# Changing a nanobody against a bacterial prolyl isomerase

The target was a bacterial peptidyl-prolyl cis-trans isomerase, an enzyme that speeds rotation about the peptide bond preceding proline. Its site was a pocket lined with aromatic and aliphatic side chains, bordered by charged residues and a glycine-rich loop.

Target sequence: MTDSADQYSTLPSGIRYRDEVVGEGESPRPGQWVTVHYTGWLDDQGKPGRKFDSSRDRGDPFQFMIGMGQVISGWDIGVSTMKVGGRRILVLPPEHGYGARGAGGVIPPNATLIFDVELLGLG

Starting nanobody sequence: EVQLVESGGGLVKPGGSLRLSCAASGFTFSSYNMAWFRQAPGKEREFVSAIWSSGSTDYADSVKGRFTISRDNAKNSLYLQMNSLRAEDTAVYYCAAARSGPIVNDNPRGFDYWGQGTLVTVSS

Structure prediction before any mutation:
């Protein structure tokens, strides 16, 4: 039996992902509005650590224009291959998150981030 | 309709202080991350400071220790206290708003709403 680490795919960028649900709808195209629910954690030895953000806690899905740099690059890359109805775990190295700078005391410098992303809709 | 209206800009001598304000309306202010950006003539708009809906703050290296960002959620207002001003701080200062999310907080592309700007001139 393989552990959960063997269930992750690794993109050339170093972004890792695991689909909890593979969606049946279309994938986003660059410049398209996408609607997601997500939860984000700091990495803790490969598992979700401290939660730093969640659209589910707000009860309000998050929308962004994909491929345009509105969001951290790990999302522009990692969400681009999802299909509507999908749910994906993303593991983002710091260079595809908030890098050496971090984010306002919420994300420390050089943090690896874990996201649970559900792609709710396009356009 | 979302509106962000900056005020408090003006002419000030090097070493002086100014306090900028941004009055916000048309959205739930307490749920938004807020930021100040600035643009000097002939330059790209650059990040100055951000304050998350949580109250956590971040600053560009060039202003850290001299500028203080704050917010008053009861008054739907964002502030920037600028101390020890230098000639290179001369710019139009913009208030910006973004919903919480994994936005690029130091890049204008991460912000959906913008004010008209207020001019700060630091000159002898």
């Amino acid at each position: 039996m393989t552990d959960s680490a063997d269930q992750y795919s690794t993109l050339p960028s170093g972004i890792r992902y695991r689909d909890e649900v593979v969606g049946e709808g279309e994938s986003p195209r660059p410049g398209q509005w996408v609607t997601v629910h997500y939860t984000g954690w700091l990495d803790d030895q490969g598992k979700p650590g401290r939660k730093f953000d969640s659209s589910r806690d707000r009860g309000d899905p998050f929308q962004f224009m994909i491929g345009m740099g509105q969001v951290i690059s790990g999302w522009d890359i990692g969400v681009s291959t999802m299909k509507v109805g999908g749910r994906r775990i993303l593991v983002l190295p710091p260079e595809h998150g908030y890098g050496a700078r971090g984010a306002g005391g919420v994300i420390p410098p050089n943090a690896t981030l874990i996201f649970d992303v559900e792609l709710l809709g396009l356009g | 309709e979302v509106q962000l209206v900056e005020s408090g800009g003006g002419l000030v001598k090097p070493g002086g202080s100014l306090r900028l304000s941004c009055a916000a309306s048309g959205f739930t202010f307490s749920s938004y991350n807020m930021a100040w950006f600035r643009q000097a003539p002939g330059k790209e708009r650059e990040f100055v400071s951000a304050i998350w809906s949580s109250g956590s703050t971040d600053y560009a290296d060039s202003v850290k220790g001299r500028f203080t960002i704050s917010r008053d959620n009861a008054k739907n207002s964002l502030y920037l206290q600028m101390n020890s001003l230098r000639a290179e701080d001369t710019a139009v200062y913009y208030c910006a708003a973004a919903r919480s999310g994994p936005i690029v907080n130091d890049n204008p592309r991460g912000f959906d709403y913008w004010g008209q700007g207020t001019l700060v001139t630091v000159s002898s």

Residues are numbered sequentially along each chain, not by an antibody scheme. At the start, the binder's CDR3 loop reached into the pocket, while CDR2 lay against the target loop spanning Arg101 to Gly104. Each round altered the parent sequence, meaning the best design up to that point. However plausible, the structures and binding effects described here were computed, not measured.

Round 1. Pro102Ile replaced a CDR3 proline that nestled among target Tyr38, Phe62, Ile72, Trp75 and Phe115 and shared a backbone hydrogen bond with Ile72. The change was predicted to be a setback. The variant could not be placed reliably on the target, suggesting that the pocket needed proline's compact, rigid ring and that hydrophobicity alone was insufficient.

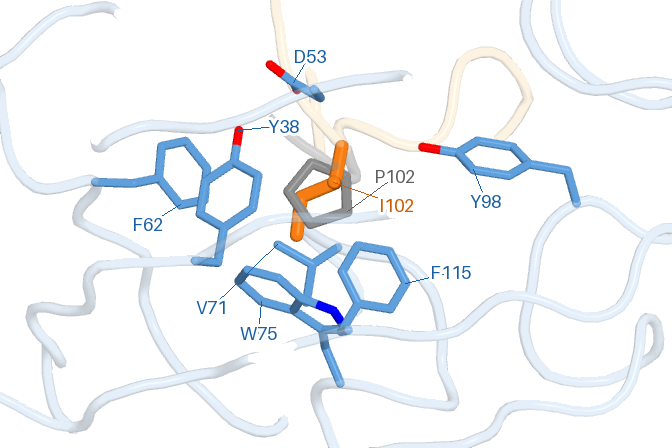
Pro102Ile is shown with the old side chain gray, the new one orange and target residues, including Tyr38, Phe62 and Trp75, blue. Throughout, dashed lines are the polar contacts of just the one model drawn; only those that persist from model to model count as bonds in the text.

Round 2. Arg99Gln changed a CDR3 residue that only grazed target Phe62. Predicted binding held, and the parent sequence was kept. The glutamine rested against Phe62 and hydrogen-bonded to the backbone of target Gln63, but these added contacts brought no evident benefit.

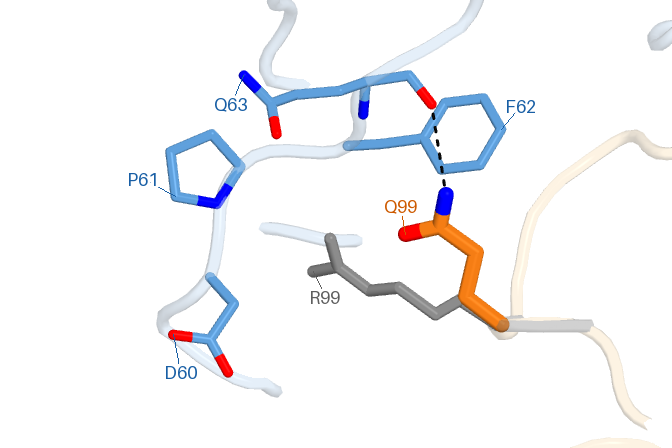
Arg99Gln is shown beside target Pro61, Phe62 and Gln63.

Round 3. Ser56Gly removed a CDR2 side chain that lay against target Gly104 and hydrogen-bonded to its backbone. The variant was modelled as a stronger binder and became the parent sequence. Gly56 only brushed Gly104, and binder Phe47 lost contact with target Arg101. Those losses do not explain the gain, though glycine may have let CDR2 settle with less strain.

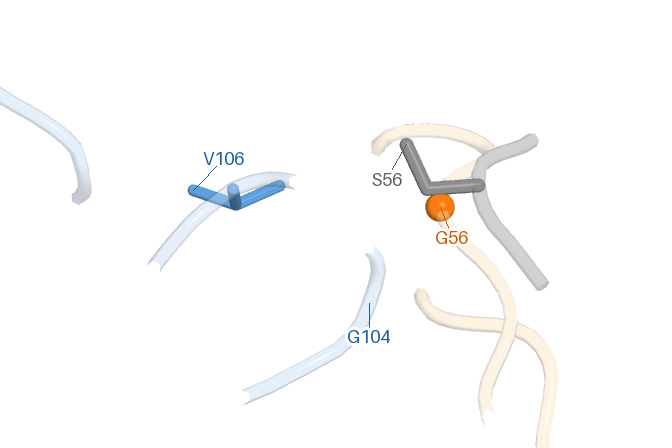
Ser56Gly is shown near target Gly104 and Val106.

Round 4. Ser100Tyr enlarged a CDR3 residue that leaned on target Arg58. Following the change, the nanobody was expected to bind more weakly. The tyrosine touched both Arg58 and target Asp53, perhaps shielding the aspartate from water without compensation. Serine stayed.

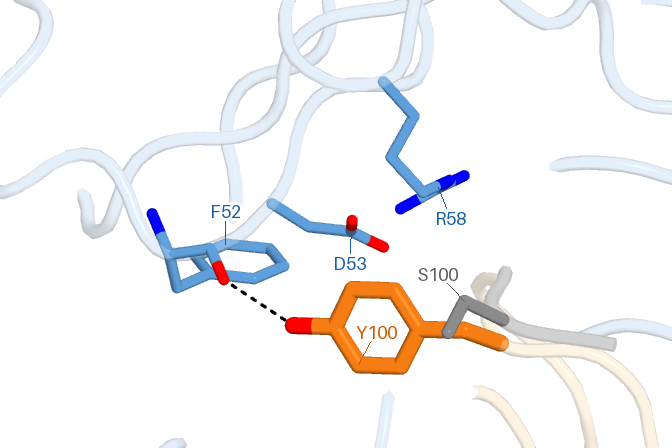
Ser100Tyr appears with target Phe52, Asp53 and Arg58.

Round 5. Gly101Asp and Arg109Trp were made together in CDR3. Gly101 had skimmed target Tyr38, Asp53, Phe62 and Tyr98, while Arg109 had hydrogen-bonded to the backbone of target Met68. The pair was predicted to be a major setback, and no dependable binding arrangement emerged. Repulsion between the new aspartate and target Asp53 was one possible cause, but either change could have been responsible.

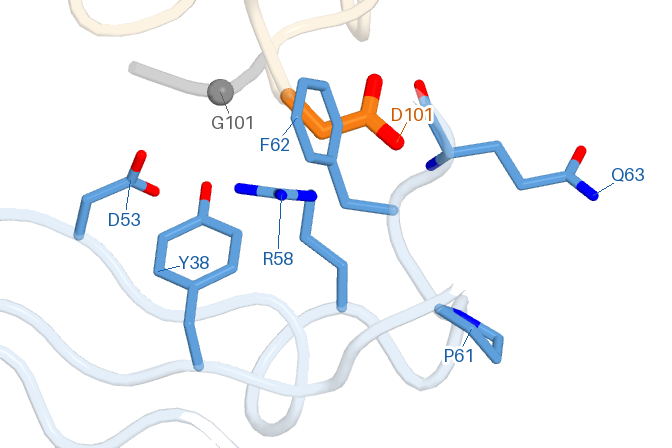
Gly101Asp is laid onto the parent's pose, near target Tyr38, Asp53 and Phe62.

Round 6. Gly56Ser and Gly101Thr replaced the binder glycines lying beside target Gly104 and along the pocket wall, respectively. Computed binding worsened sharply. Ser56 met Gly104 again, and Thr101 hydrogen-bonded to target Tyr38 and Asp53, but binder Trp52 lost target Tyr98 and binder Asp58 lost target Ala103 and Gly104. New bonds in CDR3 apparently could not offset a loosened CDR2.

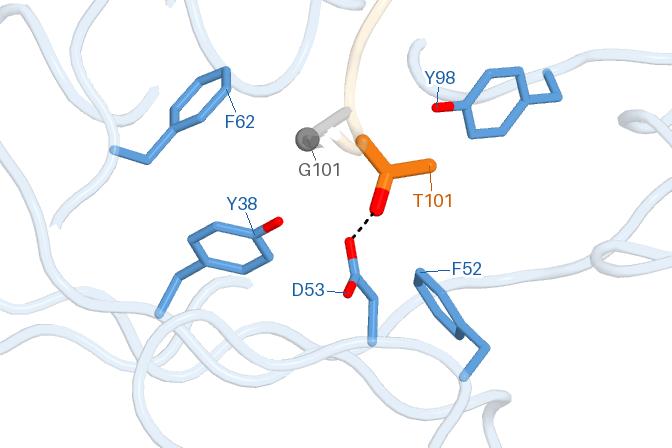
Gly101Thr is shown among target Tyr38, Asp53, Phe62 and Tyr98.

Round 7. Gly56Leu put a branched hydrophobic side chain where glycine had lightly touched target Gly104. This variant was a far weaker predicted binder than the parent sequence. The leucine reached target Ala103 and Val106, while binder Trp52 traded Ala103 for target Asp53. Bulk at position 56 probably pushed the tryptophan out of a better position.

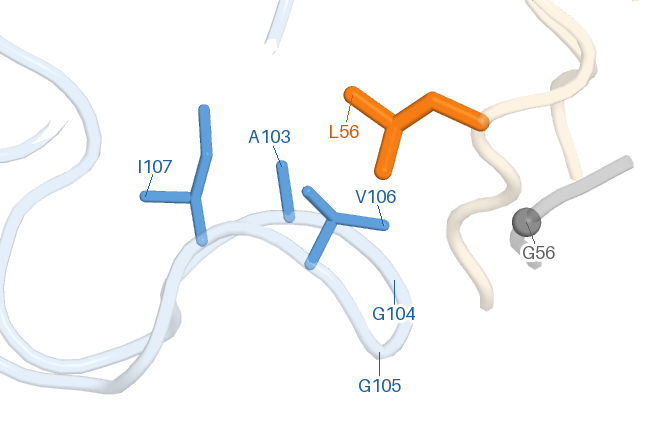
Gly56Leu appears beside target Ala103, Gly104 and Val106.

Round 8. Gly101Asn and Arg109Leu changed the binder's glycine at the pocket wall and its arginine bonded to target Met68. Afterward, the nanobody was expected to bind much more weakly. The backbones of Asn101 and Leu109 hydrogen-bonded to target Asp53 and Gln70, respectively. These contacts did not account for the loss or reveal which change caused it.

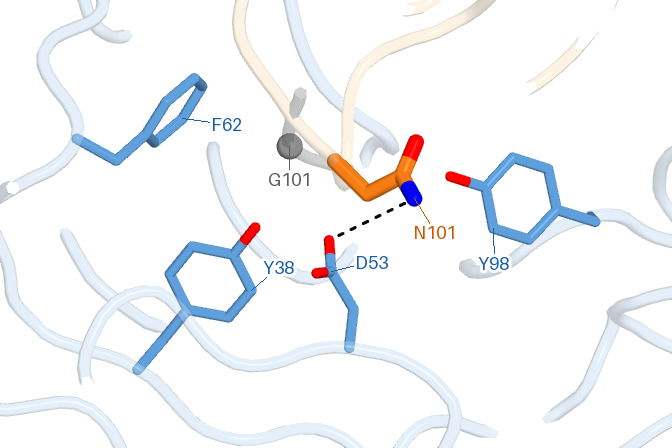
Gly101Asn is shown with target Tyr38, Asp53, Phe62 and Tyr98.

Round 9. Gly101Arg altered only the glycine that skirted target Tyr38, Asp53, Phe62 and Tyr98. It was predicted to be a large setback. The arginine made just the same faint contacts. Binder Arg99 gained a salt bridge to target Asp60, but binder Val104 lost its backbone hydrogen bond with target Gln70, suggesting that CDR3 had shifted to accommodate the long side chain.

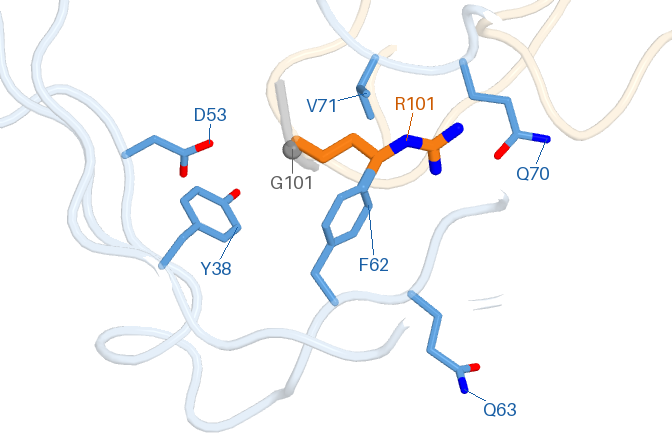
Gly101Arg appears near target Asp53, Phe62 and Gln70.

Round 10. Asp58Glu lengthened a CDR2 residue that, in this parent sequence, sat against target Ala103 and hydrogen-bonded to the backbone of Gly104. Modelled binding worsened. The glutamate merely grazed target Gly102, Ala103 and Gly104, although binder Trp52 and Asn107 picked up contacts elsewhere. Since the charge was unchanged, the extra length probably spoiled the hydrogen-bond geometry.

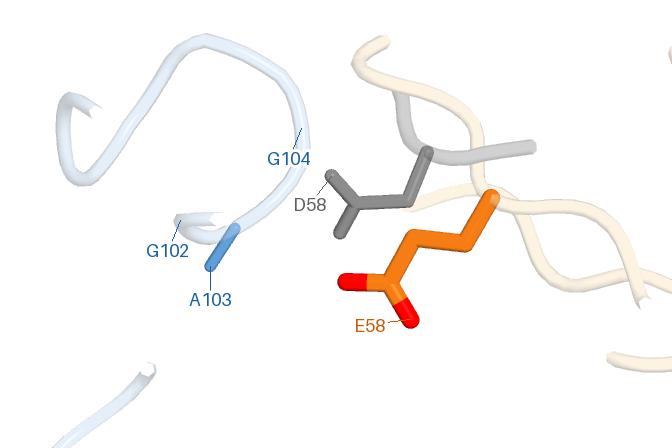
Asp58Glu is shown beside target Gly102, Ala103 and Gly104.

Round 11. Gly101Ala added just a methyl group where the binder passed close to target Phe62 and its pocket neighbors. The variant was computed to be a much weaker binder than the parent sequence. The alanine pressed against Phe62, and binder Pro102 lost its own contact with that ring. Even the smallest side chain seemed to disturb the proline's seating, whether by crowding or by restricting the backbone.

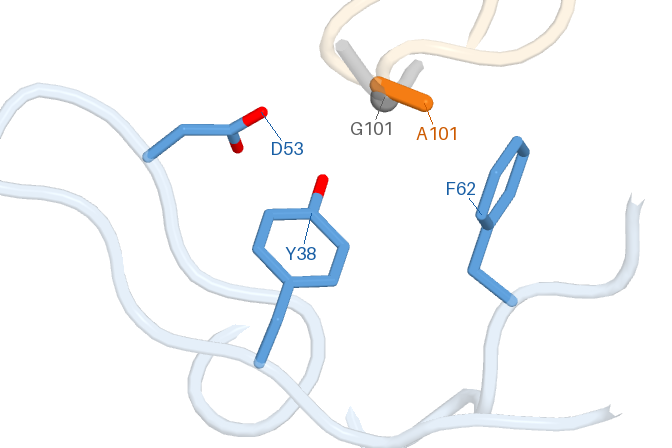
Gly101Ala appears with target Tyr38, Asp53 and Phe62.

Round 12. Gly101Lys and Asn105Leu replaced the same pocket-side glycine and a CDR3 asparagine with no lasting target contact. Following these changes, the nanobody was predicted to bind far more weakly. Lys101 lay on target Phe62, and Leu105 brushed target Arg101. Binder Pro102 lost target Phe115, and binder Val104 lost its backbone bond to target Gln70. The resemblance to round 9 pointed toward the lysine, though it was not tested alone.

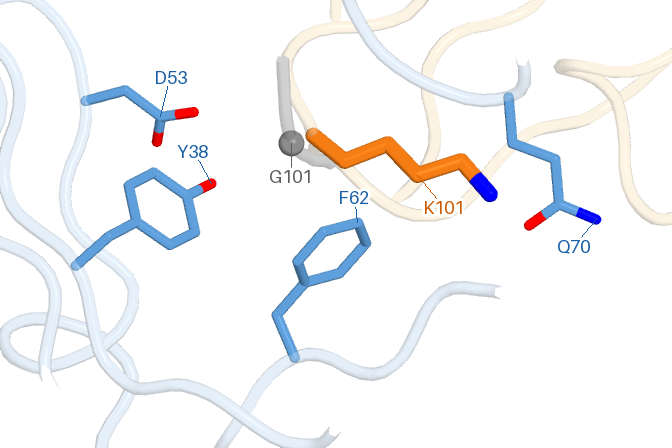
Gly101Lys is shown near target Tyr38, Asp53, Phe62 and Gln70.

Round 13. Asn105Tyr placed an aromatic ring at that unengaged CDR3 position. It was predicted to be an improvement and entered the parent sequence. The tyrosine lay against target Tyr98 and Ala103 and hydrogen-bonded to the backbone of Gly102. Binder Trp52 also gained contact with target Gly104, and the backbone of binder Pro102 bonded to Tyr98. A ring with a polar tip likely suited this patch, which offered both nonpolar surface and exposed backbone.

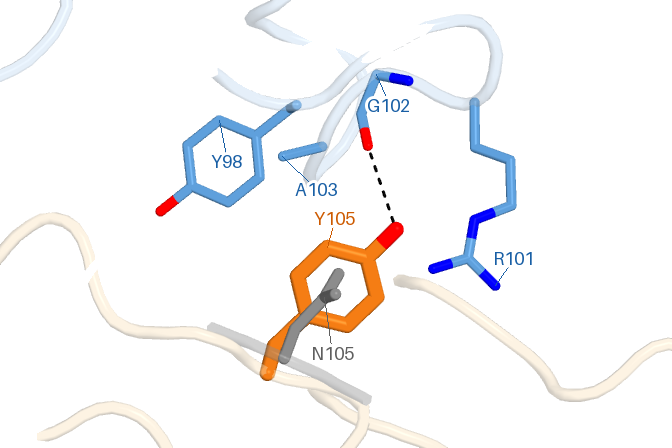
Asn105Tyr appears among target Tyr98, Arg101, Gly102 and Ala103.

Round 14. Ser100Trp put the largest side chain where serine rested on target Arg58. Computed binding held about level, so serine was retained. The tryptophan spread across target Tyr38, Ser55, Arg58, Asp60 and Phe62, and binder Arg99 reached target Trp33. Size alone therefore could not explain round 4. Here, broader packing may have just repaid the cost of covering polar groups.

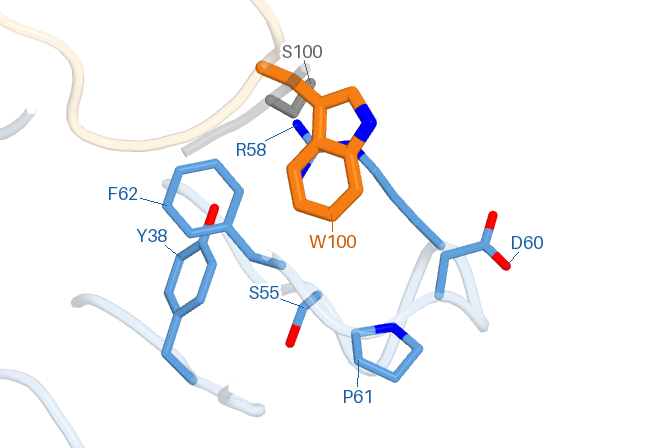
Ser100Trp is shown with target Tyr38, Ser55, Arg58, Asp60 and Phe62.

Round 15. Trp52Asp exchanged the CDR2 ring that covered target Tyr98, Ala103 and Gly104 for a short acidic group. The variant was modelled as a far weaker binder than the parent sequence. The aspartate scarcely reached target Gly104 and Val106. Binder Pro102 also lost its bond to Tyr98, and binder Val104 its packing against target Gln70. The tryptophan probably both buried surface and helped steady CDR3.

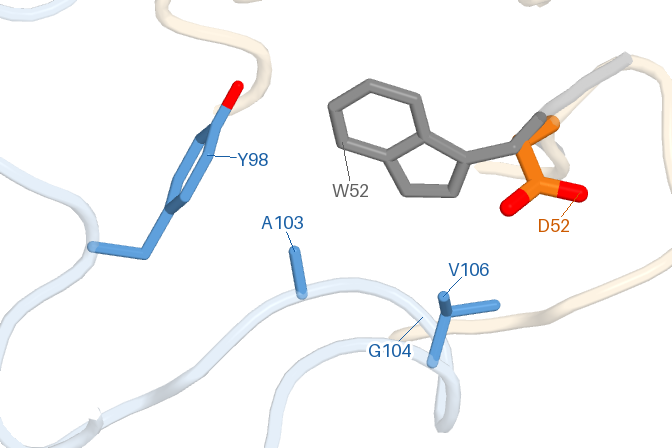
Trp52Asp appears beside target Tyr98, Ala103, Gly104 and Val106.

Round 16. Asp58Ser and Gly110Gln changed the binder's aspartate on target Ala103 and Gly104 and a CDR3 glycine that grazed target Gln70. With both in place, the nanobody was expected to bind much more weakly. Gln110 hydrogen-bonded to the backbones of target Gly69 and Gln70 and took over binder Val104's packing against Gln70, while Ser58 hardly met Gly104. Losing the aspartate's hydrogen bond may have mattered, as in round 10, but the two effects could not be separated.

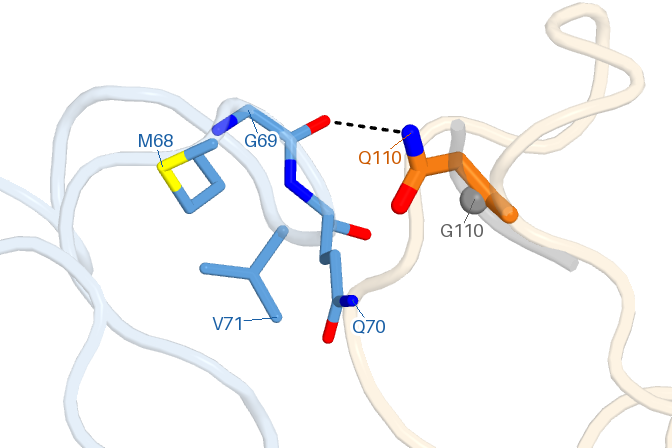
Gly110Gln is shown near target Met68, Gly69, Gln70 and Val71.

Round 17. Arg99Gln was paired with Asn107Leu in CDR3. The arginine had lightly touched target Phe62 and Gln63, and the asparagine had no persistent target contact. The pair was predicted to be an improvement, and both changes were carried forward. Gln99 again lay on Phe62 and bonded to the Gln63 backbone, Leu107 found no stable partner on the target, and binder Arg109 settled against target Gly69. Because Arg99Gln alone had been neutral in an earlier parent, the gain may have depended on the leucine or on the combined changes. The contacts left this unresolved.

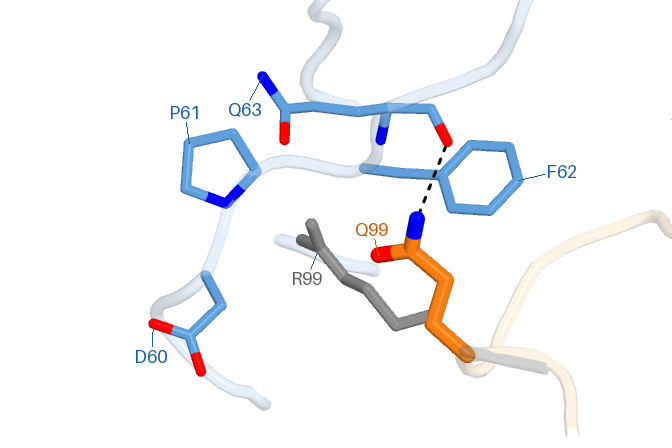
Arg99Gln appears with target Asp60, Pro61, Phe62 and Gln63.

Round 18. Gly56Tyr and Gly101Asn replaced one binder glycine that brushed target Gly104 and another that skimmed target Tyr38, Asp53, Arg58, Phe62 and Tyr98. Predicted binding worsened greatly, and the parent sequence stood. No trustworthy placement on the target was found. Crowding at either position would fit the earlier rounds.

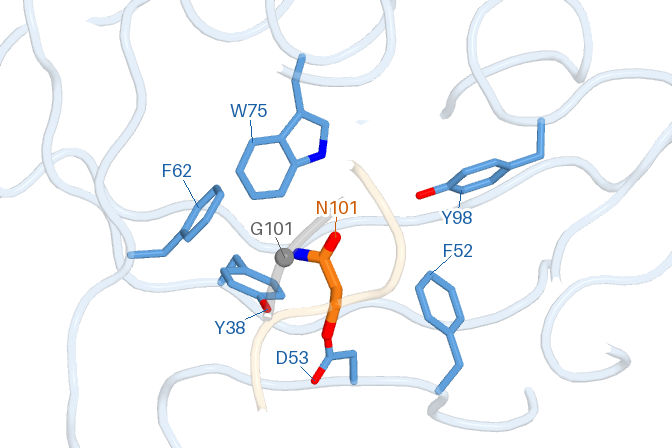
Gly101Asn is shown among target Tyr38, Asp53, Phe62, Trp75 and Tyr98.

The best design came from round 17 and carried Ser56Gly, Arg99Gln, Asn105Tyr and Asn107Leu. It was predicted to bind far better than the starting nanobody, and its interface was modelled with confidence.

Final sequence: EVQLVESGGGLVKPGGSLRLSCAASGFTFSSYNMAWFRQAPGKEREFVSAIWSSGGTDYADSVKGRFTISRDNAKNSLYLQMNSLRAEDTAVYYCAAAQSGPIVYDLPRGFDYWGQGTLVTVSS

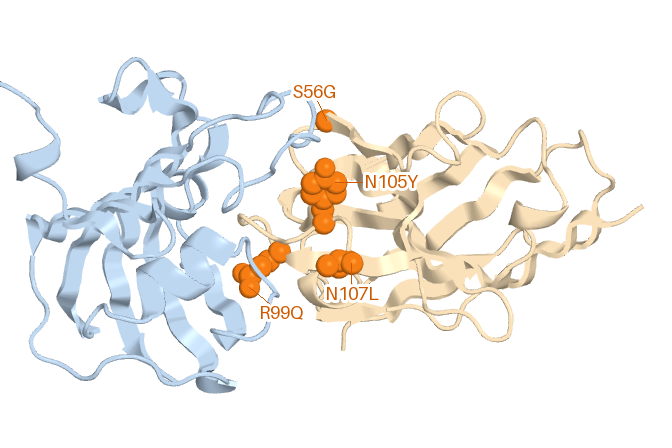
The whole final complex is shown with the target pale blue, the binder pale orange and side chains that differ from the start as orange spheres.

For this target, the predictions favored a CDR3 that seated Pro102 in the aromatic pocket, preceded by glycine at position 101. Backbone hydrogen bonds from binder Ile103 and Val104 to target Tyr98 and Gln70 accompanied that fit, as did a salt bridge from binder Asp106 to target Arg101, though these positions were never varied. Along the target's glycine-rich loop, the preferred binder residues were aromatic rings at 52 and 105, a short aspartate at 58 and glycine at 56. Glutamine at 99 and leucine at 107 were favored as a pair, while position 100 accepted serine or tryptophan but fared worse with tyrosine.

The predictions argued against any side chain at binder position 101, bulk at 56, a longer acid at 58, and giving up the rings of Pro102 or Trp52. They favored added contacts only where the existing fit in the pocket and along the neighboring loop was preserved.